Biochemist: The target is human death domain-associated protein 6, and the binder is an antibody Fv.

Target sequence: GPLGSGKKCYKLENEKLFEEFLELCKMQTADHPEVVPFLYNRQQRAHSLFLASAEFCNILSRVLSRARSRPAKLYVYINELCTVLKAHSAKKKLN

Starting design: VH: QVQLQESGPGLVKPSETLSLTCTVSGGSISSQNVYWTWIRQSPGKGLEWIGHIIYSIGTSYNPSLKSRLTISIDTSKTQFSLKLSSVTAADTAIYYCVRDDLQLDTAIWGQGTMVTVSS VL: DIQMTQSPSSLSASVGDRVTITCQASQDVKKNLNWYQQKPGKAPKLLIYDATSLATGVPSRFSGSGSGTDFTFTISSLQPEDIATYFCQHLSTSGSAFGGGTKVEIK

A model of the two together, with the target as the first chain:
């Protein structure tokens, strides 16, 4: 895999978990159609090593589980995920 | 402590616009984890959710009121407001503003303000 | 549109009795169900959030259970200060609705 540091690669699992979260967002934030594209764009700009990491897998799993059981809190979980993705941005000079 | 206070006229004539303001003290209005909510209560309809606004994300409205309804935030005054146009006697109610904090799991209500729609 | 059906509409019980109130959602609301207490002339007060979680400062005799469409609110030992009307509320990112309420009185 792309990880050469002795860590397991979670790239495929994380892609599936993220897509599941995006699908939940599509269903629950239809009144605000900019939310899903914004979140997707954040993910697209993040470092590939983070996107393949166990850390991201743990975050996605927790966030998705919570969002499925308590969808009224979805914006709390979206904000958490955006913060983490911004902290691991691959592009310089992002605001 | 965060406190909410409704203000506005207690009597509104039919066909006019009901305008209420909720003043928020002891806290910020800029959190994206808070649903800034209007709810009303009447003997005929009980508790009725009117709508909410989430800072910098937008509004959601009760479909039965949507065509007549505007909810907005004024960050400089730390207020959010309700405008309901073309009112009738059916809009007579106690109106509450509510801070639903989904991160802290708290709900803070104003004391409520009675609005009567009458000639 | 999600409707909340709450029962009973009223009840009378003695101090110390267990009181049970139910709420049924017309669609699956997961755990997004709150319970409120309202005393005459006052705004509602949040007692239970996320179906089962006790709000800060609320006595432990109040509890909630359920998920999906069927929810129960319990007062394990009714106290005189618990005379009030109780409401369930579902909440979502785009909407909310309340049950019709249950008026609780002391015999």
């Amino acid at each position: 895999g792309p990880l050469g540091s002795g860590k397991k690669c979670y790239k495929l699992e994380n892609e599936k978990l993220f897509e599941e979260f995006l699908e939940l967002c599509k269903m629950q934030t239809a009144d605000h159609p900019e939310v899903v594209p914004f979140l997707y764009n954040r993910q697209q700009r993040a470092h590939s090593l983070f996107l393949a990491s166990a850390e991201f897998c743990n975050i996605l799993s927790r966030v998705l589980s919570r969002a499925r059981s308590r969808p009224a809190k979805l914006y709390v979980y979206i904000n958490e995920l955006c913060t983490v993705l911004k902290a691991h941005s691959a592009k310089k000079k992002l605001n | 402590q965060v406190q909410l206070q409704e203000s506005g006229p207690g009597l509104v004539k039919p066909s006019e616009t009901l305008s209420l303001t909720c003043t928020v003290s002891g806290g910020s209005i800029s959190s994206q984890n808070v649903y800034w909510t209007w709810i009303r209560q009447s003997p005929g309809k009980g508790l009725e959710w009117i709508g909410h606004i989430i800072y910098s994300i937008g509004t959601s409205y009760n479909p039965s009121l949507k065509s007549r309804l505007t909810i907005s935030i004024d960050t400089s005054k730390t207020q959010f407001s309700l405008k309901l146009s073309s009112v009738t006697a059916a809009d007579t109610a106690i109106y509450y503003c509510v801070r639903d904090d989904l991160q802290l799991d708290t709900a803070i209500w104003g004391q409520g303000t009675m609005v009567t729609v009458s000639s | 549109d999600i409707q909340m059906t709450q029962s009973p509409s009223s009840l009378s019980a003695s101090v110390g009795d267990r009181v049970t109130i139910t709420c049924q959602a017309s669609q699956d609301v997961k755990k997004n169900l709150n319970w409120y207490q309202q005393k005459p002339g006052k705004a509602p007060k949040l007692l239970i959030y996320d179906a089962t979680s006790l709000a800060t400062g609320v006595p432990s005799r109040f509890s909630g259970s359920g998920s999906g469409t069927d929810f129960t609110f319990t007062i394990s030992s009714l106290q005189p200060e618990d005379i009030a009307t109780y409401f369930c509320q579902h909440l979502s990112t785009s909407g909310s609705a309340f049950g019709g309420g249950t008026k609780v009185e002391i015999k």

Where is the site?

Structural biologist: It spans target residues Q28 to V35 and R68 to N79, including a basic loop, R70-P71-A72-K73. All structures and binding outcomes here are computer predictions, not measurements. Binder residues carry HC or LC for heavy or light chain, and unprefixed residues are the target's. Numbering is sequential along each chain.

Biochemist: How does predicted affinity change with HC Y35→L, HC I57→M, HC S60→I and HC L102→I?

Structural biologist: It falls sharply, and no reliable complex emerges. Originally, HC Y35 hydrogen-bonds to the A72 backbone, HC I57 lies against H32 and Y75, HC S60 hydrogen-bonds to D31, and HC L102 touches K73. Losing both hydroxyls may matter, but no single substitution can be blamed.

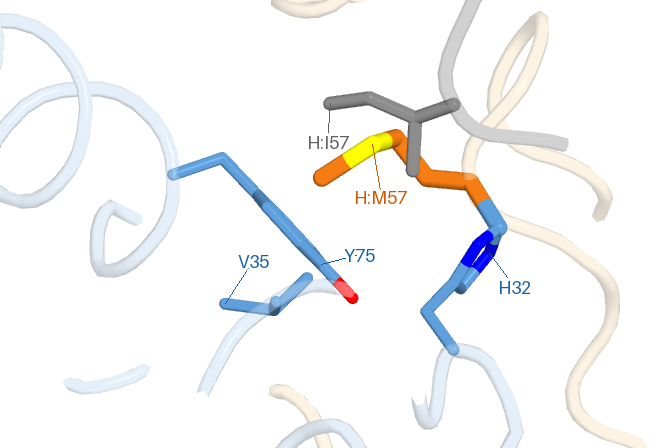
HC I57→M near H32, V35 and Y75, with the old side chain gray, the new one orange and target residues blue. Here and below, any dashes link polar atoms that lie close in one sampled model; the text goes by what most predictions agree on, which may be fewer bonds.

Biochemist: Do HC D105→G and LC S92→T weaken predicted binding?

Structural biologist: Yes, greatly, leaving the pose uncertain. HC D105 forms a salt bridge with K73, which glycine cannot make. LC S92 only grazes A72, so the missing charge is the likelier cause.

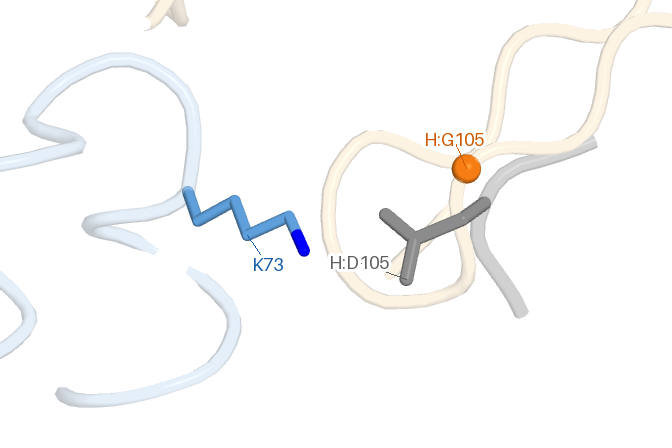
HC D105→G near K73, laid onto the earlier design's pose.

Biochemist: Are HC I57→L and HC T59→V expected to make the binder stick better?

Structural biologist: No, predicted binding is much worse, with no dependable pose. HC I57 makes a backbone hydrogen bond to H32 and rests against H32 and Y75, while HC T59 hardly reaches H32. Leucine's different branching may fit poorly, though valine could also contribute.

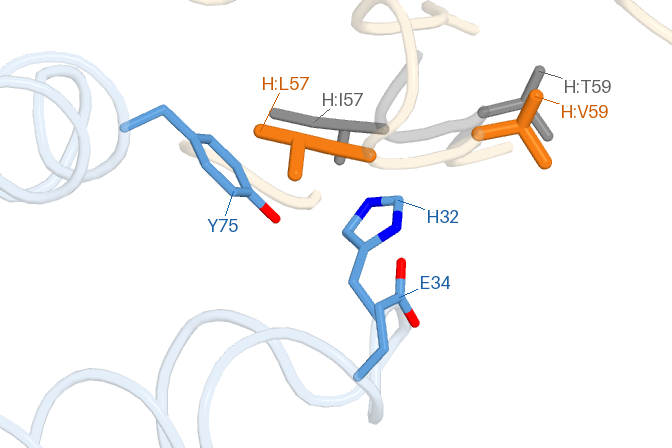
HC I57→L and HC T59→V near H32, E34 and Y75.

Biochemist: Can I order LC N32→D with LC T93→I without worrying about losing binding?

Structural biologist: Yes, binding is predicted to improve, making this the best design so far. LC D32 keeps the hydrogen bond to the A72 backbone and puts a negative charge beside R70. LC I93 gives up a hydrogen bond to the Q28 backbone and packs against L74 and Y75. Better charge matching or hydrophobic packing may outweigh that loss and the lost contact between HC I54 and Y75.

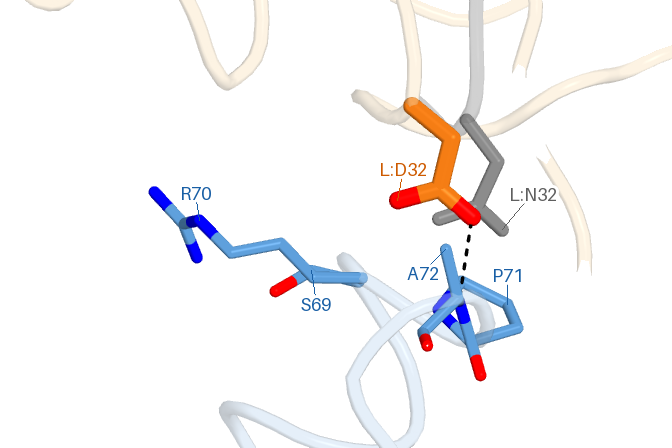
LC N32→D near S69, R70, P71 and A72.

Biochemist: Should HC Q32→M, HC Y35→L, HC Q103→I and LC K30→F count as a gain-of-binding mutant?

Structural biologist: No, it loses much of its predicted binding and cannot be placed reliably. Beforehand, HC Q32 skims Y75 and N79, HC Y35 bonds to A72, HC Q103 meets V76, and LC K30 lies along S69 and P71. Leucine at HC 35 is again a suspect, among several.

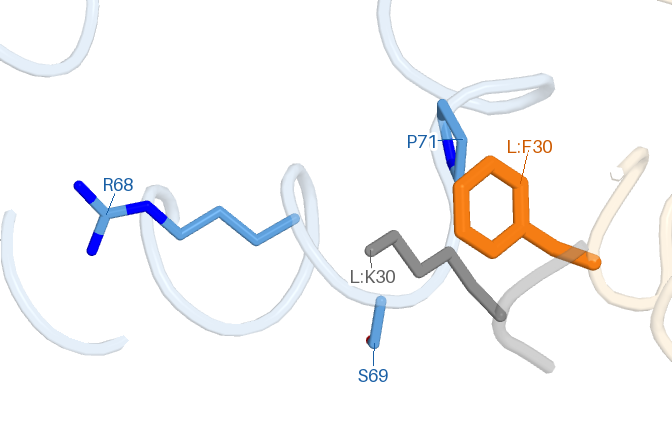
LC K30→F near R68, S69 and P71.

Biochemist: Describe the change in predicted affinity from HC Y35→F and HC Q103→L.

Structural biologist: It holds steady, so neither is kept. HC F35 loses the hydrogen bond to A72, HC L103 contacts V76 as glutamine does, and LC I93 picks up A72. The tyrosine hydroxyl looks dispensable, unless the other changes compensate.

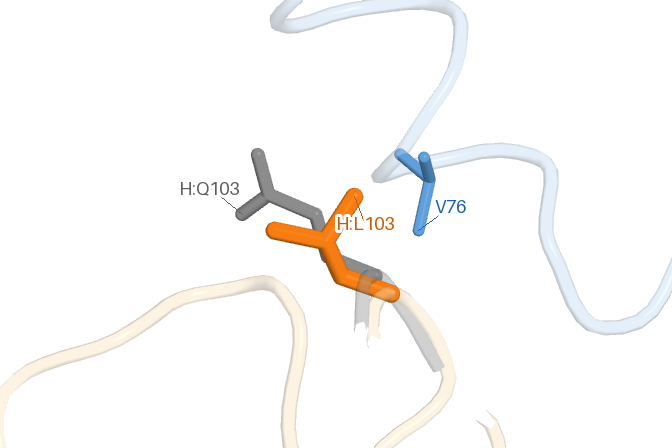
HC Q103→L beside V76.

Biochemist: Do HC Y35→L and LC D32→E weaken modelled binding?

Structural biologist: Yes, severely, and no trustworthy pose remains. Both original side chains hydrogen-bond to the A72 backbone. Glutamate keeps the charge but adds length, while leucine removes the ring, so the problem may be shape around A72.

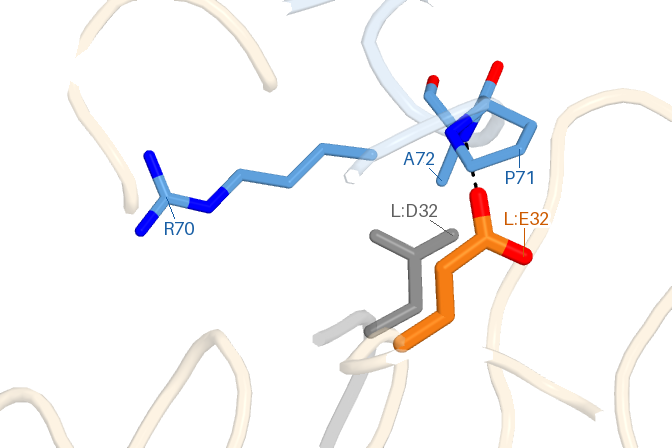
LC D32→E near R70, P71 and A72.

Biochemist: Would HC Y35→R, LC D32→R, LC D50→N and LC L91→F give a better grip?

Structural biologist: No, predicted binding is far worse, with the arrangement unresolved. LC D50 normally forms salt bridges with R70 and K73, whereas LC L91 only brushes A72. Removing two acids and adding two arginines beside this basic loop probably replaces attraction with repulsion.

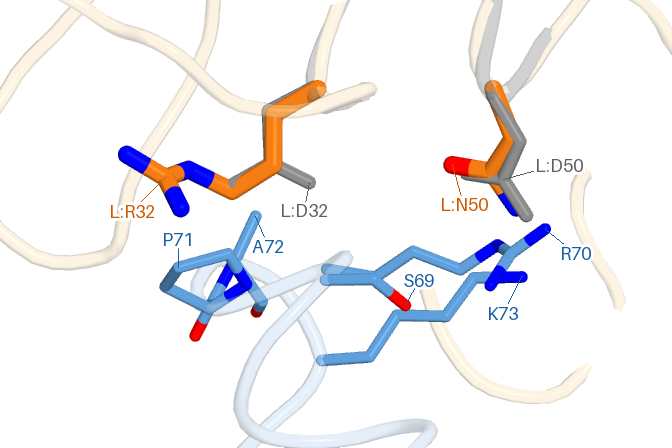
LC D32→R and LC D50→N near S69 through K73, laid onto the earlier design's pose.

Biochemist: Is HC S60→N with LC S92→G safe to order?

Structural biologist: Yes, binding is expected to improve, and both are carried forward. HC S60 has no stable contact at this stage, while the longer HC N60 hydrogen-bonds to H32. LC G92 still only grazes A72, though glycine may let its loop settle differently. HC I54 regains Y75 and HC L102 reaches A72, while HC Q103 slips off V76.

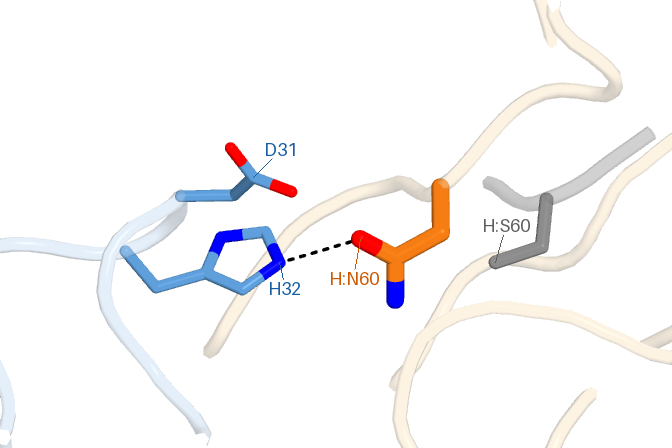
HC S60→N near D31 and H32.

Biochemist: Is HC Y35→W with HC Q103→K a gain-of-binding mutant?

Structural biologist: No, the predicted effect is neutral, and neither is retained. HC W35 packs against A72 instead of hydrogen-bonding, and HC K103 reaches V76. HC L102 trades packing against K73 for a backbone hydrogen bond. HC 35 apparently accepts a larger ring.

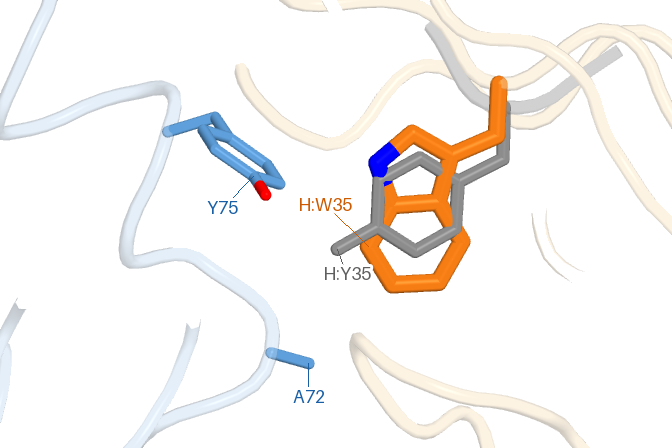
HC Y35→W near A72 and Y75.

Biochemist: What happens to predicted affinity with HC Q32→N, HC Y35→S, HC D105→E and LC D32→E?

Structural biologist: It falls steeply. HC N32 makes a backbone hydrogen bond to N79, HC E105 pairs with both R70 and K73, and LC E32 keeps aspartate's contacts. However, HC S35 loses contact with the target, HC L102 leaves A72 and K73, and LC K31 loses its backbone bond to S69. Extra charge pairing seemingly cannot rescue a looser fit around the loop.

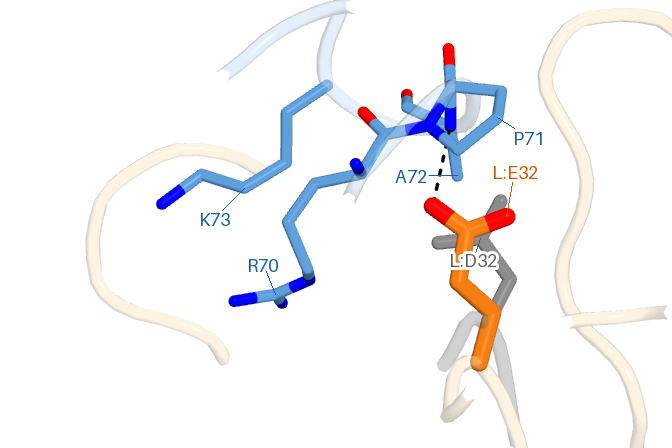
LC D32→E near R70, P71, A72 and K73.

Biochemist: Are LC D32→R and LC D50→Y predicted to weaken binding?

Structural biologist: Yes, drastically, with no credible pose. Both aspartates sit against R70. Tyrosine cannot replace the salt bridges from LC D50 to R70 and K73, and arginine probably adds repulsion and crowding.

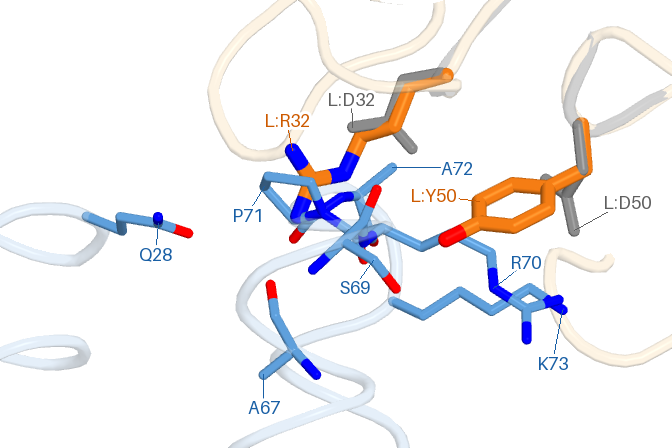
LC D32→R and LC D50→Y near Q28 and S69 through K73, laid onto the earlier design's pose.

Biochemist: Do HC Q32→R, HC Y35→F, LC K31→G and LC S94→N help the binder stick?

Structural biologist: Yes, predicted binding improves, and this becomes the best design so far. LC G31 keeps the backbone bond to S69 while shedding a positive side chain beside R70, plausibly easing repulsion. LC N94 gains a hydrogen bond to the Q28 backbone, and LC D50 adds a backbone bond with R70. HC R32 still contacts N79, HC F35 loses the A72 bond, and HC Q103 returns to V76. The credit cannot be divided among the substitutions.

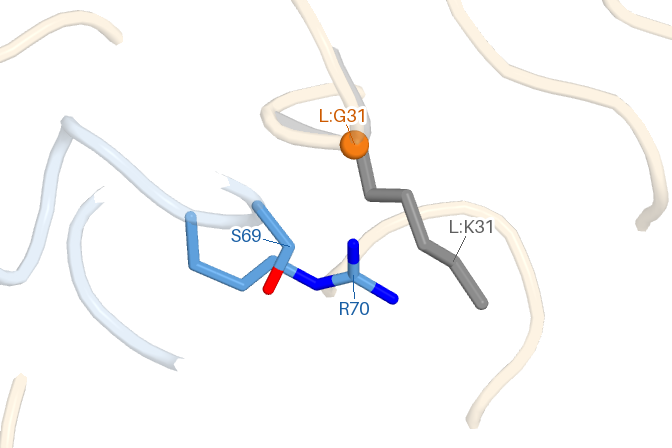
LC K31→G near S69 and R70.

Biochemist: Can I order HC R32→N with HC T59→L without risking binding?

Structural biologist: No, predicted binding drops a long way. HC N32 only skims N79, where arginine packs against it. HC L59, like threonine, scarcely meets H32, but neighbouring HC N60 loses its hydrogen bond there. Either loss could matter, despite HC L102 regaining K73.

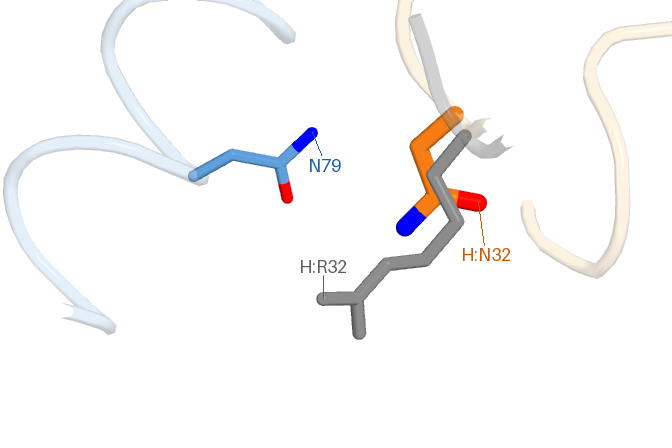
HC R32→N beside N79.

Biochemist: Should LC G31→Q with LC D32→Y be considered a gain-of-binding mutant?

Structural biologist: No, it shows a large predicted loss and no settled pose. LC G31 bonds to the S69 backbone, and LC D32 nestles against R70, P71 and A72. Tyrosine removes the charge and may be too bulky, though glutamine's part is unknown.

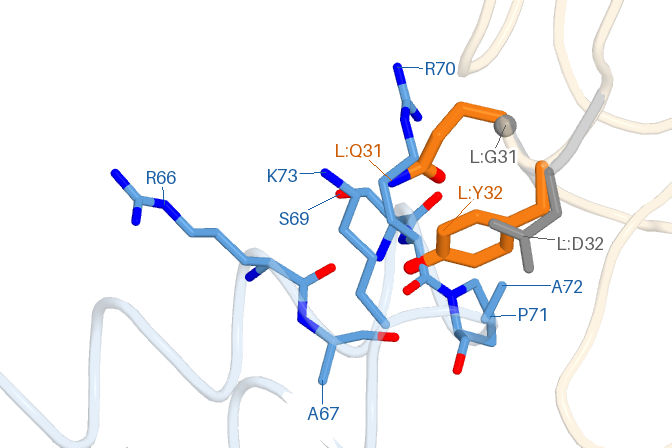
LC D32→Y and LC G31→Q near S69 through K73, laid onto the earlier design's pose.

Biochemist: Which design is best overall?

Structural biologist: The one carrying HC Q32→R, HC Y35→F, HC S60→N, LC K31→G, LC N32→D, LC S92→G, LC T93→I and LC S94→N. Its predicted binding is far better than the starting design's, and its interface is modelled with confidence.

Final design: VH: QVQLQESGPGLVKPSETLSLTCTVSGGSISSRNVFWTWIRQSPGKGLEWIGHIIYSIGTNYNPSLKSRLTISIDTSKTQFSLKLSSVTAADTAIYYCVRDDLQLDTAIWGQGTMVTVSS VL: DIQMTQSPSSLSASVGDRVTITCQASQDVKGDLNWYQQKPGKAPKLLIYDATSLATGVPSRFSGSGSGTDFTFTISSLQPEDIATYFCQHLGINGSAFGGGTKVEIK

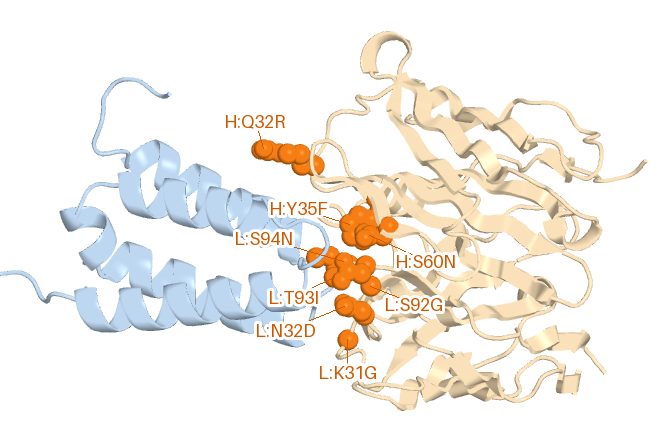
The whole final complex, with the target pale blue, the binder pale orange and side chains that differ from the start as orange spheres.

Biochemist: What does this target want from a binder?

Structural biologist: The predictions favor acids facing the basic loop: aspartates at LC 50 and HC 105 for salt bridges, and at LC 32 against the A72 backbone, with glycine at LC 31 bonding to S69. They favor isoleucines at LC 93, HC 54 and HC 57 around Y75. Asparagines at HC 33, HC 60 and LC 94 supply hydrogen bonds to N79, H32 and Q28 respectively, and arginine at HC 32 packs against N79. HC 35 seems to need an aromatic ring more than a hydroxyl.

They disfavor removing those acids, enlarging LC 32, adding positive charge beside R70, losing the ring at HC 35, or putting hydrophobic residues at HC 59. Every mutant combines substitutions, so each of these preferences remains an inference.